The site on the ribosomal processing cysteine protease Prp from Thermanaerovibrio poses a problem of mixed chemistry. Nonpolar side chains lie among charged and polar ones across helix, strand and loop, so a binder has to cover greasy surface without leaving buried polar groups unpaired. The binder here is a 118-residue nanobody. All structures and binding outcomes below are computed predictions for the interface, not measurements.

Target sequence: MTRVTFFFKGGLIVGFEAVGHSGAAARGEDVVCAAVSTLLQALELGMIQVVGVKNPDFQVDPRKPLRRMVWGQLEGEGWRVLVETVRLSLKSLASSYPKYIVVSEVERNDLSF

Starting nanobody: QVQLQESGGGLVQAGGSLRLSCAASGYTISNYDMGWYRQAPGKEREFVAAIYYLGITNYADSVKGRFTISRDNAKNTVYLQMNSLKPEDTAVYYCAAFSLFDISAAYWGQGTQVTVSS

Structure prediction before any mutation:
Amino acid sequence: MTRVTFFFKGGLIVGFEAVGHSGAAARGEDVVCAAVSTLLQALELGMIQVVGVKNPDFQVDPRKPLRRMVWGQLEGEGWRVLVETVRLSLKSLASSYPKYIVVSEVERNDLSF
Amino acid sequence: QVQLQESGGGLVQAGGSLRLSCAASGYTISNYDMGWYRQAPGKEREFVAAIYYLGITNYADSVKGRFTISRDNAKNTVYLQMNSLKPEDTAVYYCAAFSLFDISAAYWGQGTQVTVSS
């Protein structure tokens, strides 16, 4: 099971964390993992190279495994369209493949930028 | 099958330098996140440095300013330049590759020993 959590602060999405399962993915599950990974990398690419976020808190830990990016509070609307498109796409995947992916949202008023 | 082979380890005096190499076969590194980890005897494997796709780099606090990770896509190789080495840098250094399309998958090299004498 892959768990994707979006972090909210002040009503805005400020980051995400994705945690996969330990060990090798089962057959069939690898297709869902590839779809999740592609969507999250599109989000990362869009934030860094299109929106222009300069210093995100970006972490990868292969032991969990974990992938995390926090971009903080941003101005404008373009980044919100990007984030919502990916979030809704992941929720649609979770609806179709609830055995393999869950999407959550959490308030993180403790995050500092 | 992805395979990683580290090289460039050895014995060096404190204050010295080494350059580690990690040659990849079975895939092209340009689209992977790549990293270096190290394990001292009796300790857990710890993060040293990473170079992510798009060129973002990250370093452990203990090595910032002394170590530099880099990538040569033409040679399919990742490097760790280690300067101002200290005895506490003594460890087995492992190269790792992280799949862009399966966040649950990582590939590890066999490791190369770095020993820093005081």

Numbering runs sequentially along each chain and follows no antibody scheme. Each mutant is made from the working design, the best so far, and compared with it. At first this is the starting nanobody, which has no reliable placement on Prp.

In CDR2, p.Leu54Trp leaves the predicted hold on the target about as it was. Neither version settles into a trustworthy pose, so there are no contacts to interpret, and leucine stays.

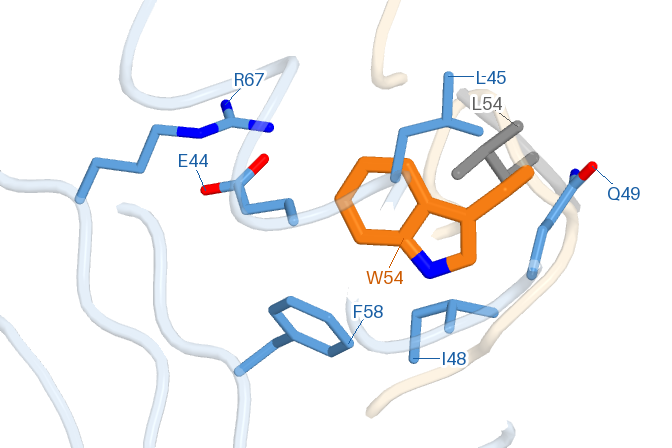
The p.Leu54Trp site, with the old side chain in gray, the new one in orange, and target residues including Leu45, Ile48 and Phe58 in blue. Dashes in these pictures mark polar contacts in a single prediction; some don't hold up in repeat predictions, and the text doesn't count them.

The predicted binding outcome for the neighboring p.Tyr53Ile is a loss. An aromatic ring gives way to a smaller, branched side chain, but both poses are too uncertain to show why that matters. The mutation is dropped.

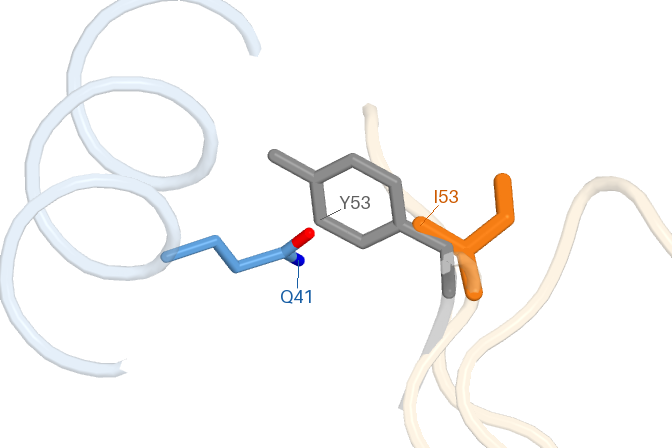
The p.Tyr53Ile site beside target Gln41, with the old binder laid onto the new pose.

Applied to this binder, p.Leu54Phe is predicted to be roughly neutral for binding. The mutant does acquire a defined pose, with the ring against target Ile48 and Phe58, but this nonpolar pairing brings no clear advantage and is not kept.

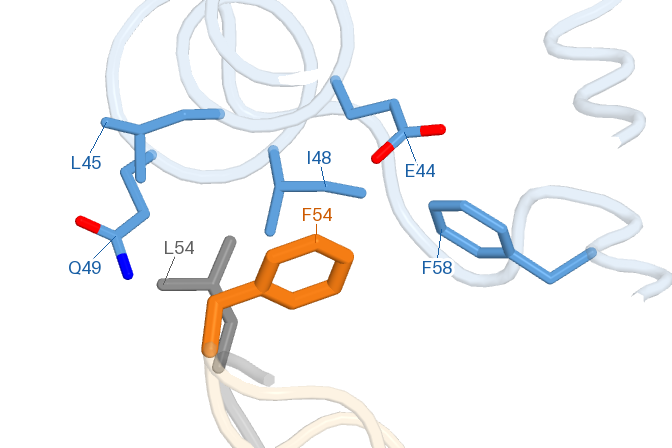
The p.Leu54Phe site with target Leu45, Ile48 and Phe58.

Modelled binding strength for p.Tyr53Trp is higher than for the working design. Where the tyrosine version has no dependable pose, Trp53 lies against target Gln41 and Leu45 and hydrogen-bonds to Glu44. An indole offers a broad face and an NH donor, which plausibly suits this partly greasy, partly acidic helix. This mutant becomes the working design.

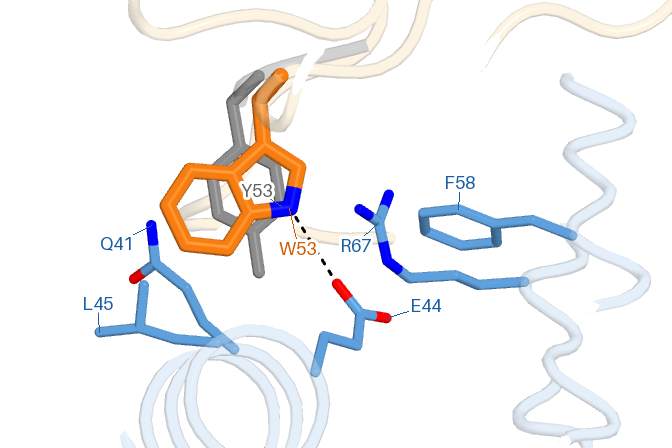
The p.Tyr53Trp site with target Gln41, Glu44 and Leu45.

Our calculations indicate that p.Ala96Ile, in CDR3, is about neutral toward complex formation. Alanine has no steady partner, whereas isoleucine reaches target Pro62. Elsewhere, binder Asp102 gains contact with target Cys33, and binder Ser104 loses its hydrogen bond to the target His21 backbone. These changes may cancel, and the working design is unchanged.

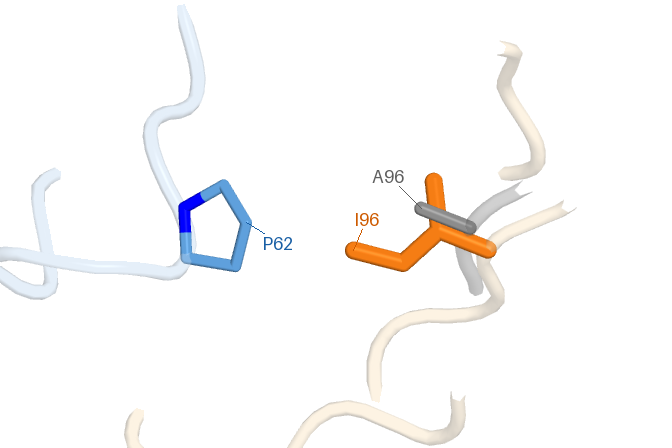
The p.Ala96Ile site with target Pro62.

Benchmarked against the working design, p.Phe98Met ranks higher for predicted binding and is carried forward. Both side chains at this CDR3 position rest on target Val60 and Pro62, and binder Tyr52 loses contact with target Gln59, so the contacts do not explain the gain. A flexible thioether may fit here more easily than a rigid ring.

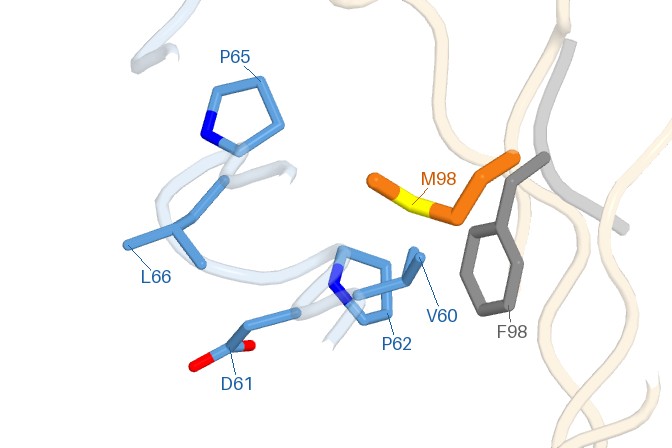
The p.Phe98Met site with target Val60, Asp61, Pro62 and Pro65.

Further along CDR3, p.Leu100Val tightens the predicted hold and joins the working design. Valine still touches target Gln41 but lacks leucine's backbone hydrogen bond to it, and binder Ile103 loses contact with target Gly20. No new contact accounts for the result; perhaps the compact, beta-branched residue favors a useful loop shape.

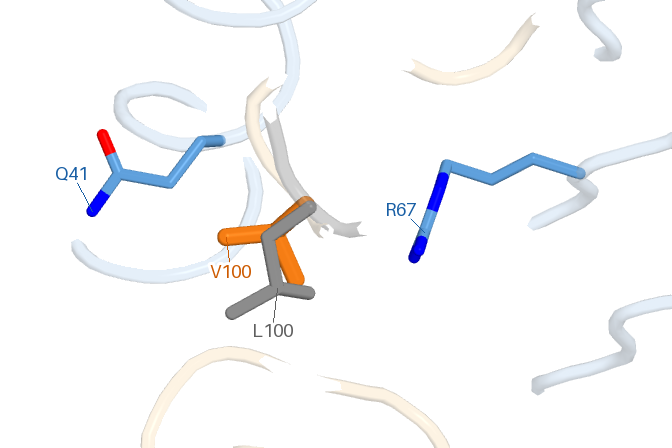
The p.Leu100Val site with target Gln41 and Arg67.

The computed binding outcome for p.Asp33Tyr, in CDR1, is a large loss. Aspartate touches target Val60 and forms a salt bridge with Arg67; tyrosine covers Val60 and Pro62 but cannot pair with the charge. Binder Tyr32 picks up target Glu44 and Arg67, while binder Trp53 loses its hydrogen bond, and Phe101 and Ile103 lose packing against the target helix. The broken ion pair and the wider disturbance probably both contribute. Aspartate stays.

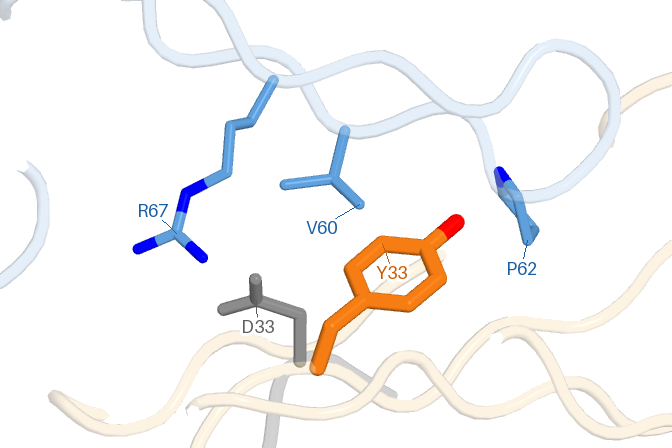
The p.Asp33Tyr site with target Val60, Pro62 and Arg67.

The mutation p.Val100Tyr is predicted to be detrimental to binding. Tyrosine keeps the packing on target Gln41 and restores the backbone hydrogen bond, but binder Phe101 loses its own contact with Gln41. Leucine and tyrosine both make that bond and both trail valine, suggesting that compactness matters more. Valine is retained.

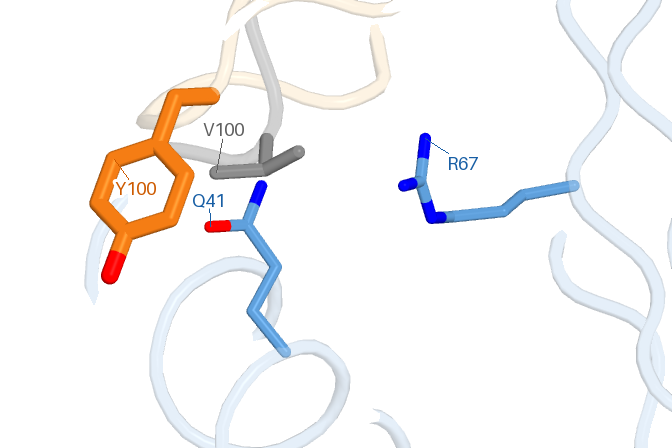
The p.Val100Tyr site with target Gln41 and Arg67.

Predicted binding strength for the reversion p.Met98Phe is far lower than for the working design. Either residue meets target Val60 and Pro62, so the contacts again offer no explanation. Methionine stays, now preferred with either leucine or valine at binder position 100.

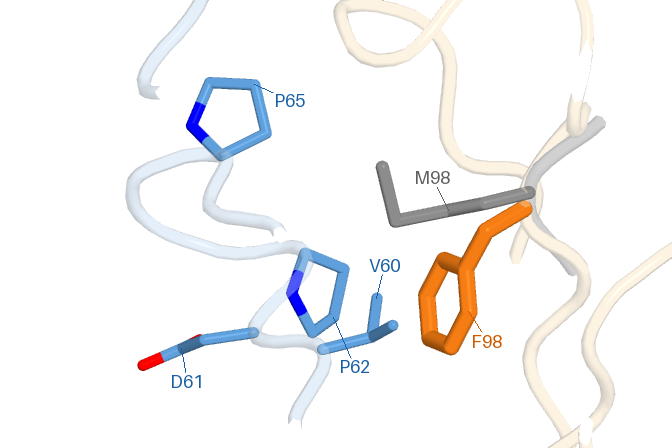
The p.Met98Phe site with target Val60, Asp61, Pro62 and Pro65.

Calculations indicate that p.Asp102Arg, in CDR3, disfavors complex formation. Aspartate only grazes target Cys33 and Ser37, whereas arginine lies against Ala34 and forms a salt bridge with Asp30. The new pair may not repay the cost of ordering and desolvating a long, charged side chain. The mutant is set aside.

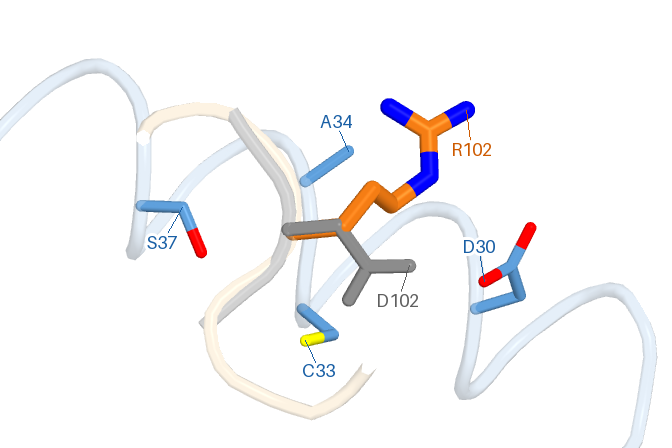
The p.Asp102Arg site with target Asp30, Cys33, Ala34 and Ser37.

Against the working design, p.Leu54Ile + p.Val100Arg + p.Asp102Pro ranks far lower for predicted binding. Position 54 trades target Leu45 for Phe58 while keeping Ile48. Arg100 adds hydrogen bonds to target Ser37 and Gln41, and Pro102 rests on target Cys33. Meanwhile, binder Ser104 loses its packing on target Gly20 and its hydrogen bonds to His21. A reshaped CDR3 could be responsible, but no single mutation can be blamed, and none is kept.

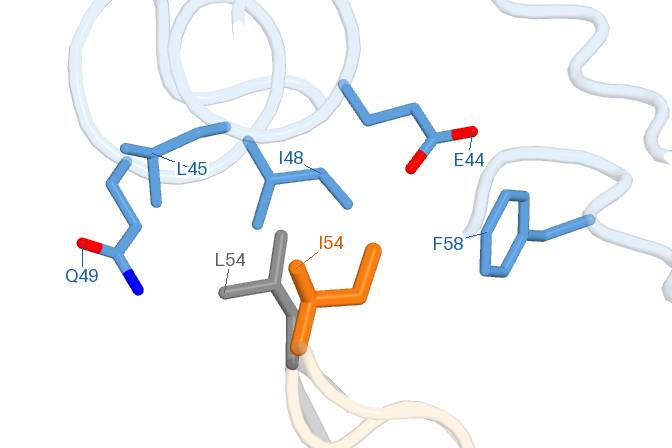
The p.Leu54Ile site with target Leu45, Ile48 and Phe58.

The pair p.Tyr52Lys + p.Ser104Ala makes the modelled hold tighter. In CDR2, Tyr52 lies along target Phe58, Gln59 and Val60 and bonds to the Phe58 backbone; lysine instead forms a salt bridge with target Glu44 and packs against Phe58 and Met69. In CDR3, Ala104 stays on target Gly20 and His21 without serine's hydrogen bonds. Binder Ala50 and Leu54 gain contacts with target Phe58 and Glu44, respectively, although binder Asp33 now sits near the like-charged Glu44. The salt bridge is a plausible source of the gain, but the mutations are not tested apart. Both are carried forward.

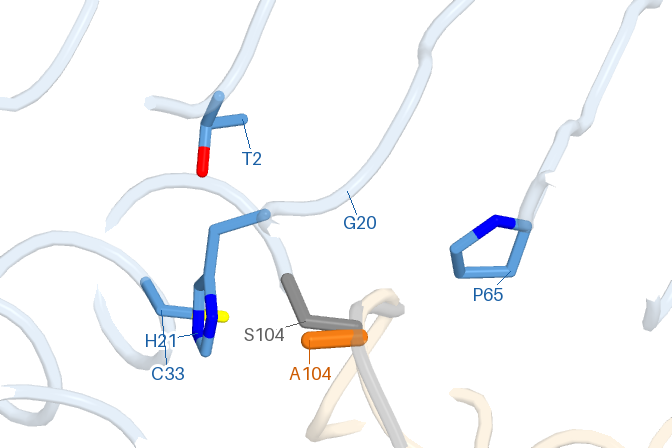
The p.Ser104Ala site with target Gly20 and His21.

For p.Met98Arg, the predicted binding outcome is a heavy loss. Methionine by now spans target Val60, Asp61, Pro62 and Pro65. Arginine keeps only the Val60 packing and bonds to the backbone of Asp61 and Lys64. Binder Tyr37 shifts from target Pro62 to Asp61, Lys52 shifts from target Met69 to Ile48, and Asp33 leaves target Val60. A charged group seems a poor replacement for nonpolar cover here, and methionine stays.

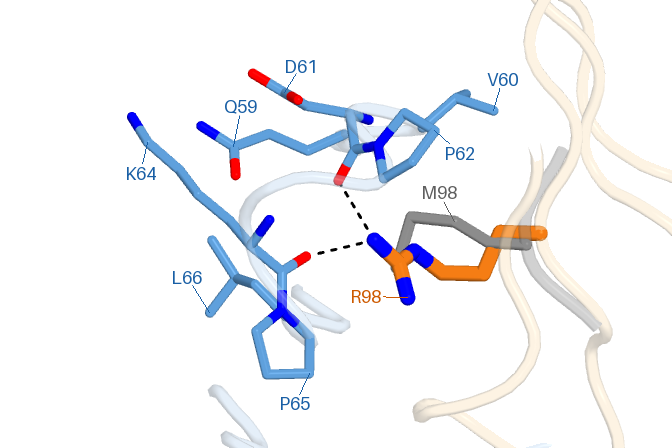
The p.Met98Arg site with target Val60, Asp61, Pro62 and Lys64.

Applied together, p.Met98Thr + p.Ser99Asn + p.Asp102Ser are predicted to be strongly detrimental to binding. In the working design, Met98 covers the target's Pro62 loop, the Ser99 backbone bonds to target Arg67, and Asp102 makes only glancing contact. The mutant cannot be placed reliably and is discarded. Shortening residue 98 may contribute, but its effect is not isolated.

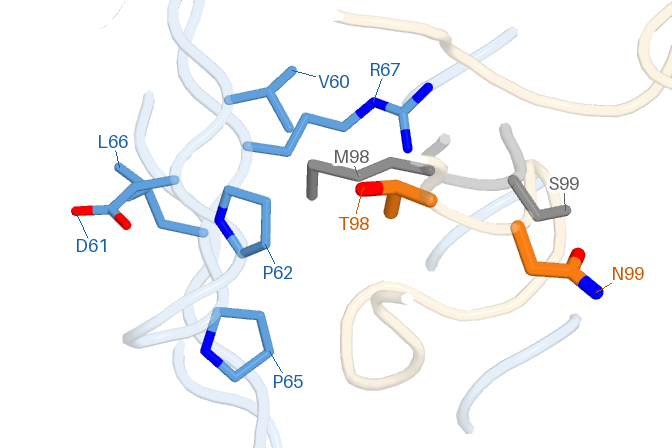
The p.Met98Thr + p.Ser99Asn sites with target Val60, Pro62, Pro65 and Arg67.

Expected binding strength for p.Ile103Arg is far below that of the working design. This CDR3 isoleucine fits against target Gly20, Ser37 and Arg67, with a backbone hydrogen bond to Ser37. The mutant has no credible pose, possibly because a longer, positive side chain is crowded or repelled beside Arg67. Isoleucine is retained.

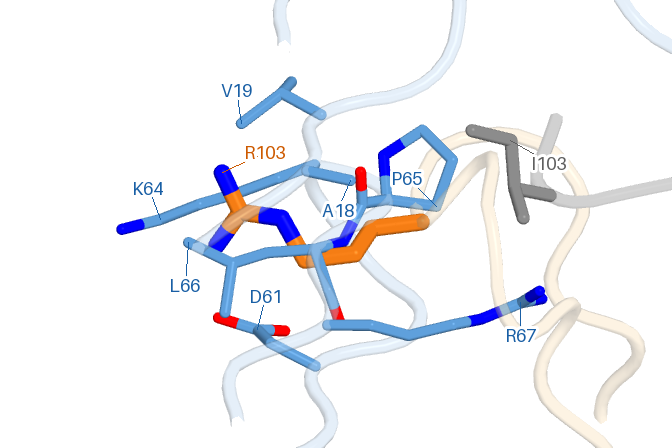
The p.Ile103Arg mutant laid onto the earlier design's pose, with target Ala18, Pro65 and Arg67.

Our calculations indicate that p.Ala96Ile + p.Phe101Thr + p.Ala104Ser favors complex formation, and all three are kept. Ile96 contacts target Pro62, as alanine does in this background. Thr101 only brushes target Ser37 and Gln41, where phenylalanine packs against Gln41. Ser104 recovers its hydrogen bonds to target His21, and binder Ile56 gains contact with target Ile48. The restored bonds may help, but credit cannot be divided, and p.Ala96Ile alone is about neutral in an earlier background.

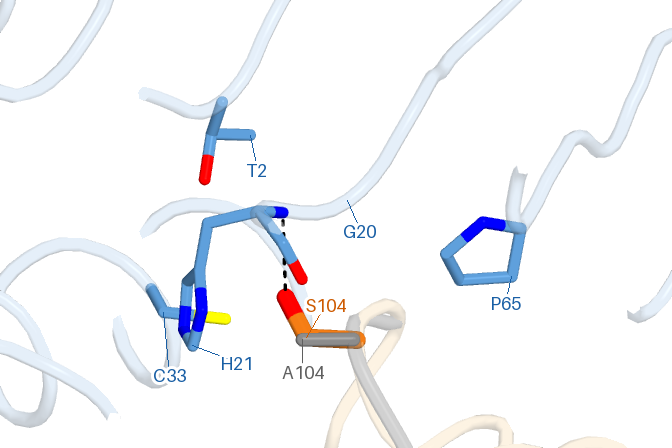
The p.Ala104Ser site with target Gly20 and His21.

This mutant is the best design overall and is predicted to bind far better than the start, with a confidently modelled interface. Its net changes are p.Tyr52Lys + p.Tyr53Trp + p.Ala96Ile + p.Phe98Met + p.Leu100Val + p.Phe101Thr.

Final sequence: QVQLQESGGGLVQAGGSLRLSCAASGYTISNYDMGWYRQAPGKEREFVAAIKWLGITNYADSVKGRFTISRDNAKNTVYLQMNSLKPEDTAVYYCIAMSVTDISAAYWGQGTQVTVSS

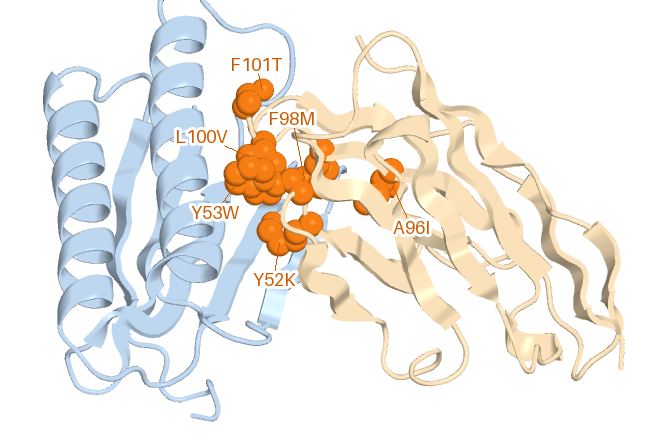
The whole final complex, with the target in pale blue, the binder in pale orange, and side chains that differ from the start as orange spheres.

The predictions favor an interface carried by CDR2 and CDR3. In CDR2, they favor tryptophan at 53, covering the target helix and donating a hydrogen bond to Glu44. Lysine at 52 pairs with the same glutamate, though its support comes from a double mutant. Binder Leu54 and Ile56 cover the nonpolar patch around target Ile48, and aromatics at 54 offer no clear gain in the starting background.

In CDR3, the predictions favor flexible, nonpolar methionine at 98 over target Val60 and Pro62, with binder Ile96 and framework Tyr37 and Trp108 also meeting that proline. They prefer compact valine at 100 against target Gln41 and nonpolar isoleucine at 103. A small residue at 104 fits beside target His21, where serine adds hydrogen bonds. Aspartate at 33 is much preferred to tyrosine, although its earlier salt bridge is absent from the final model.

The changes to avoid, on these predictions, are isoleucine at 53, phenylalanine or arginine at 98, bulky residues at 100, and arginine at 102 or 103. An added hydrogen bond or salt bridge does not by itself improve predicted binding to this target; the side chain that brings it apparently has to fit the surrounding surface as well.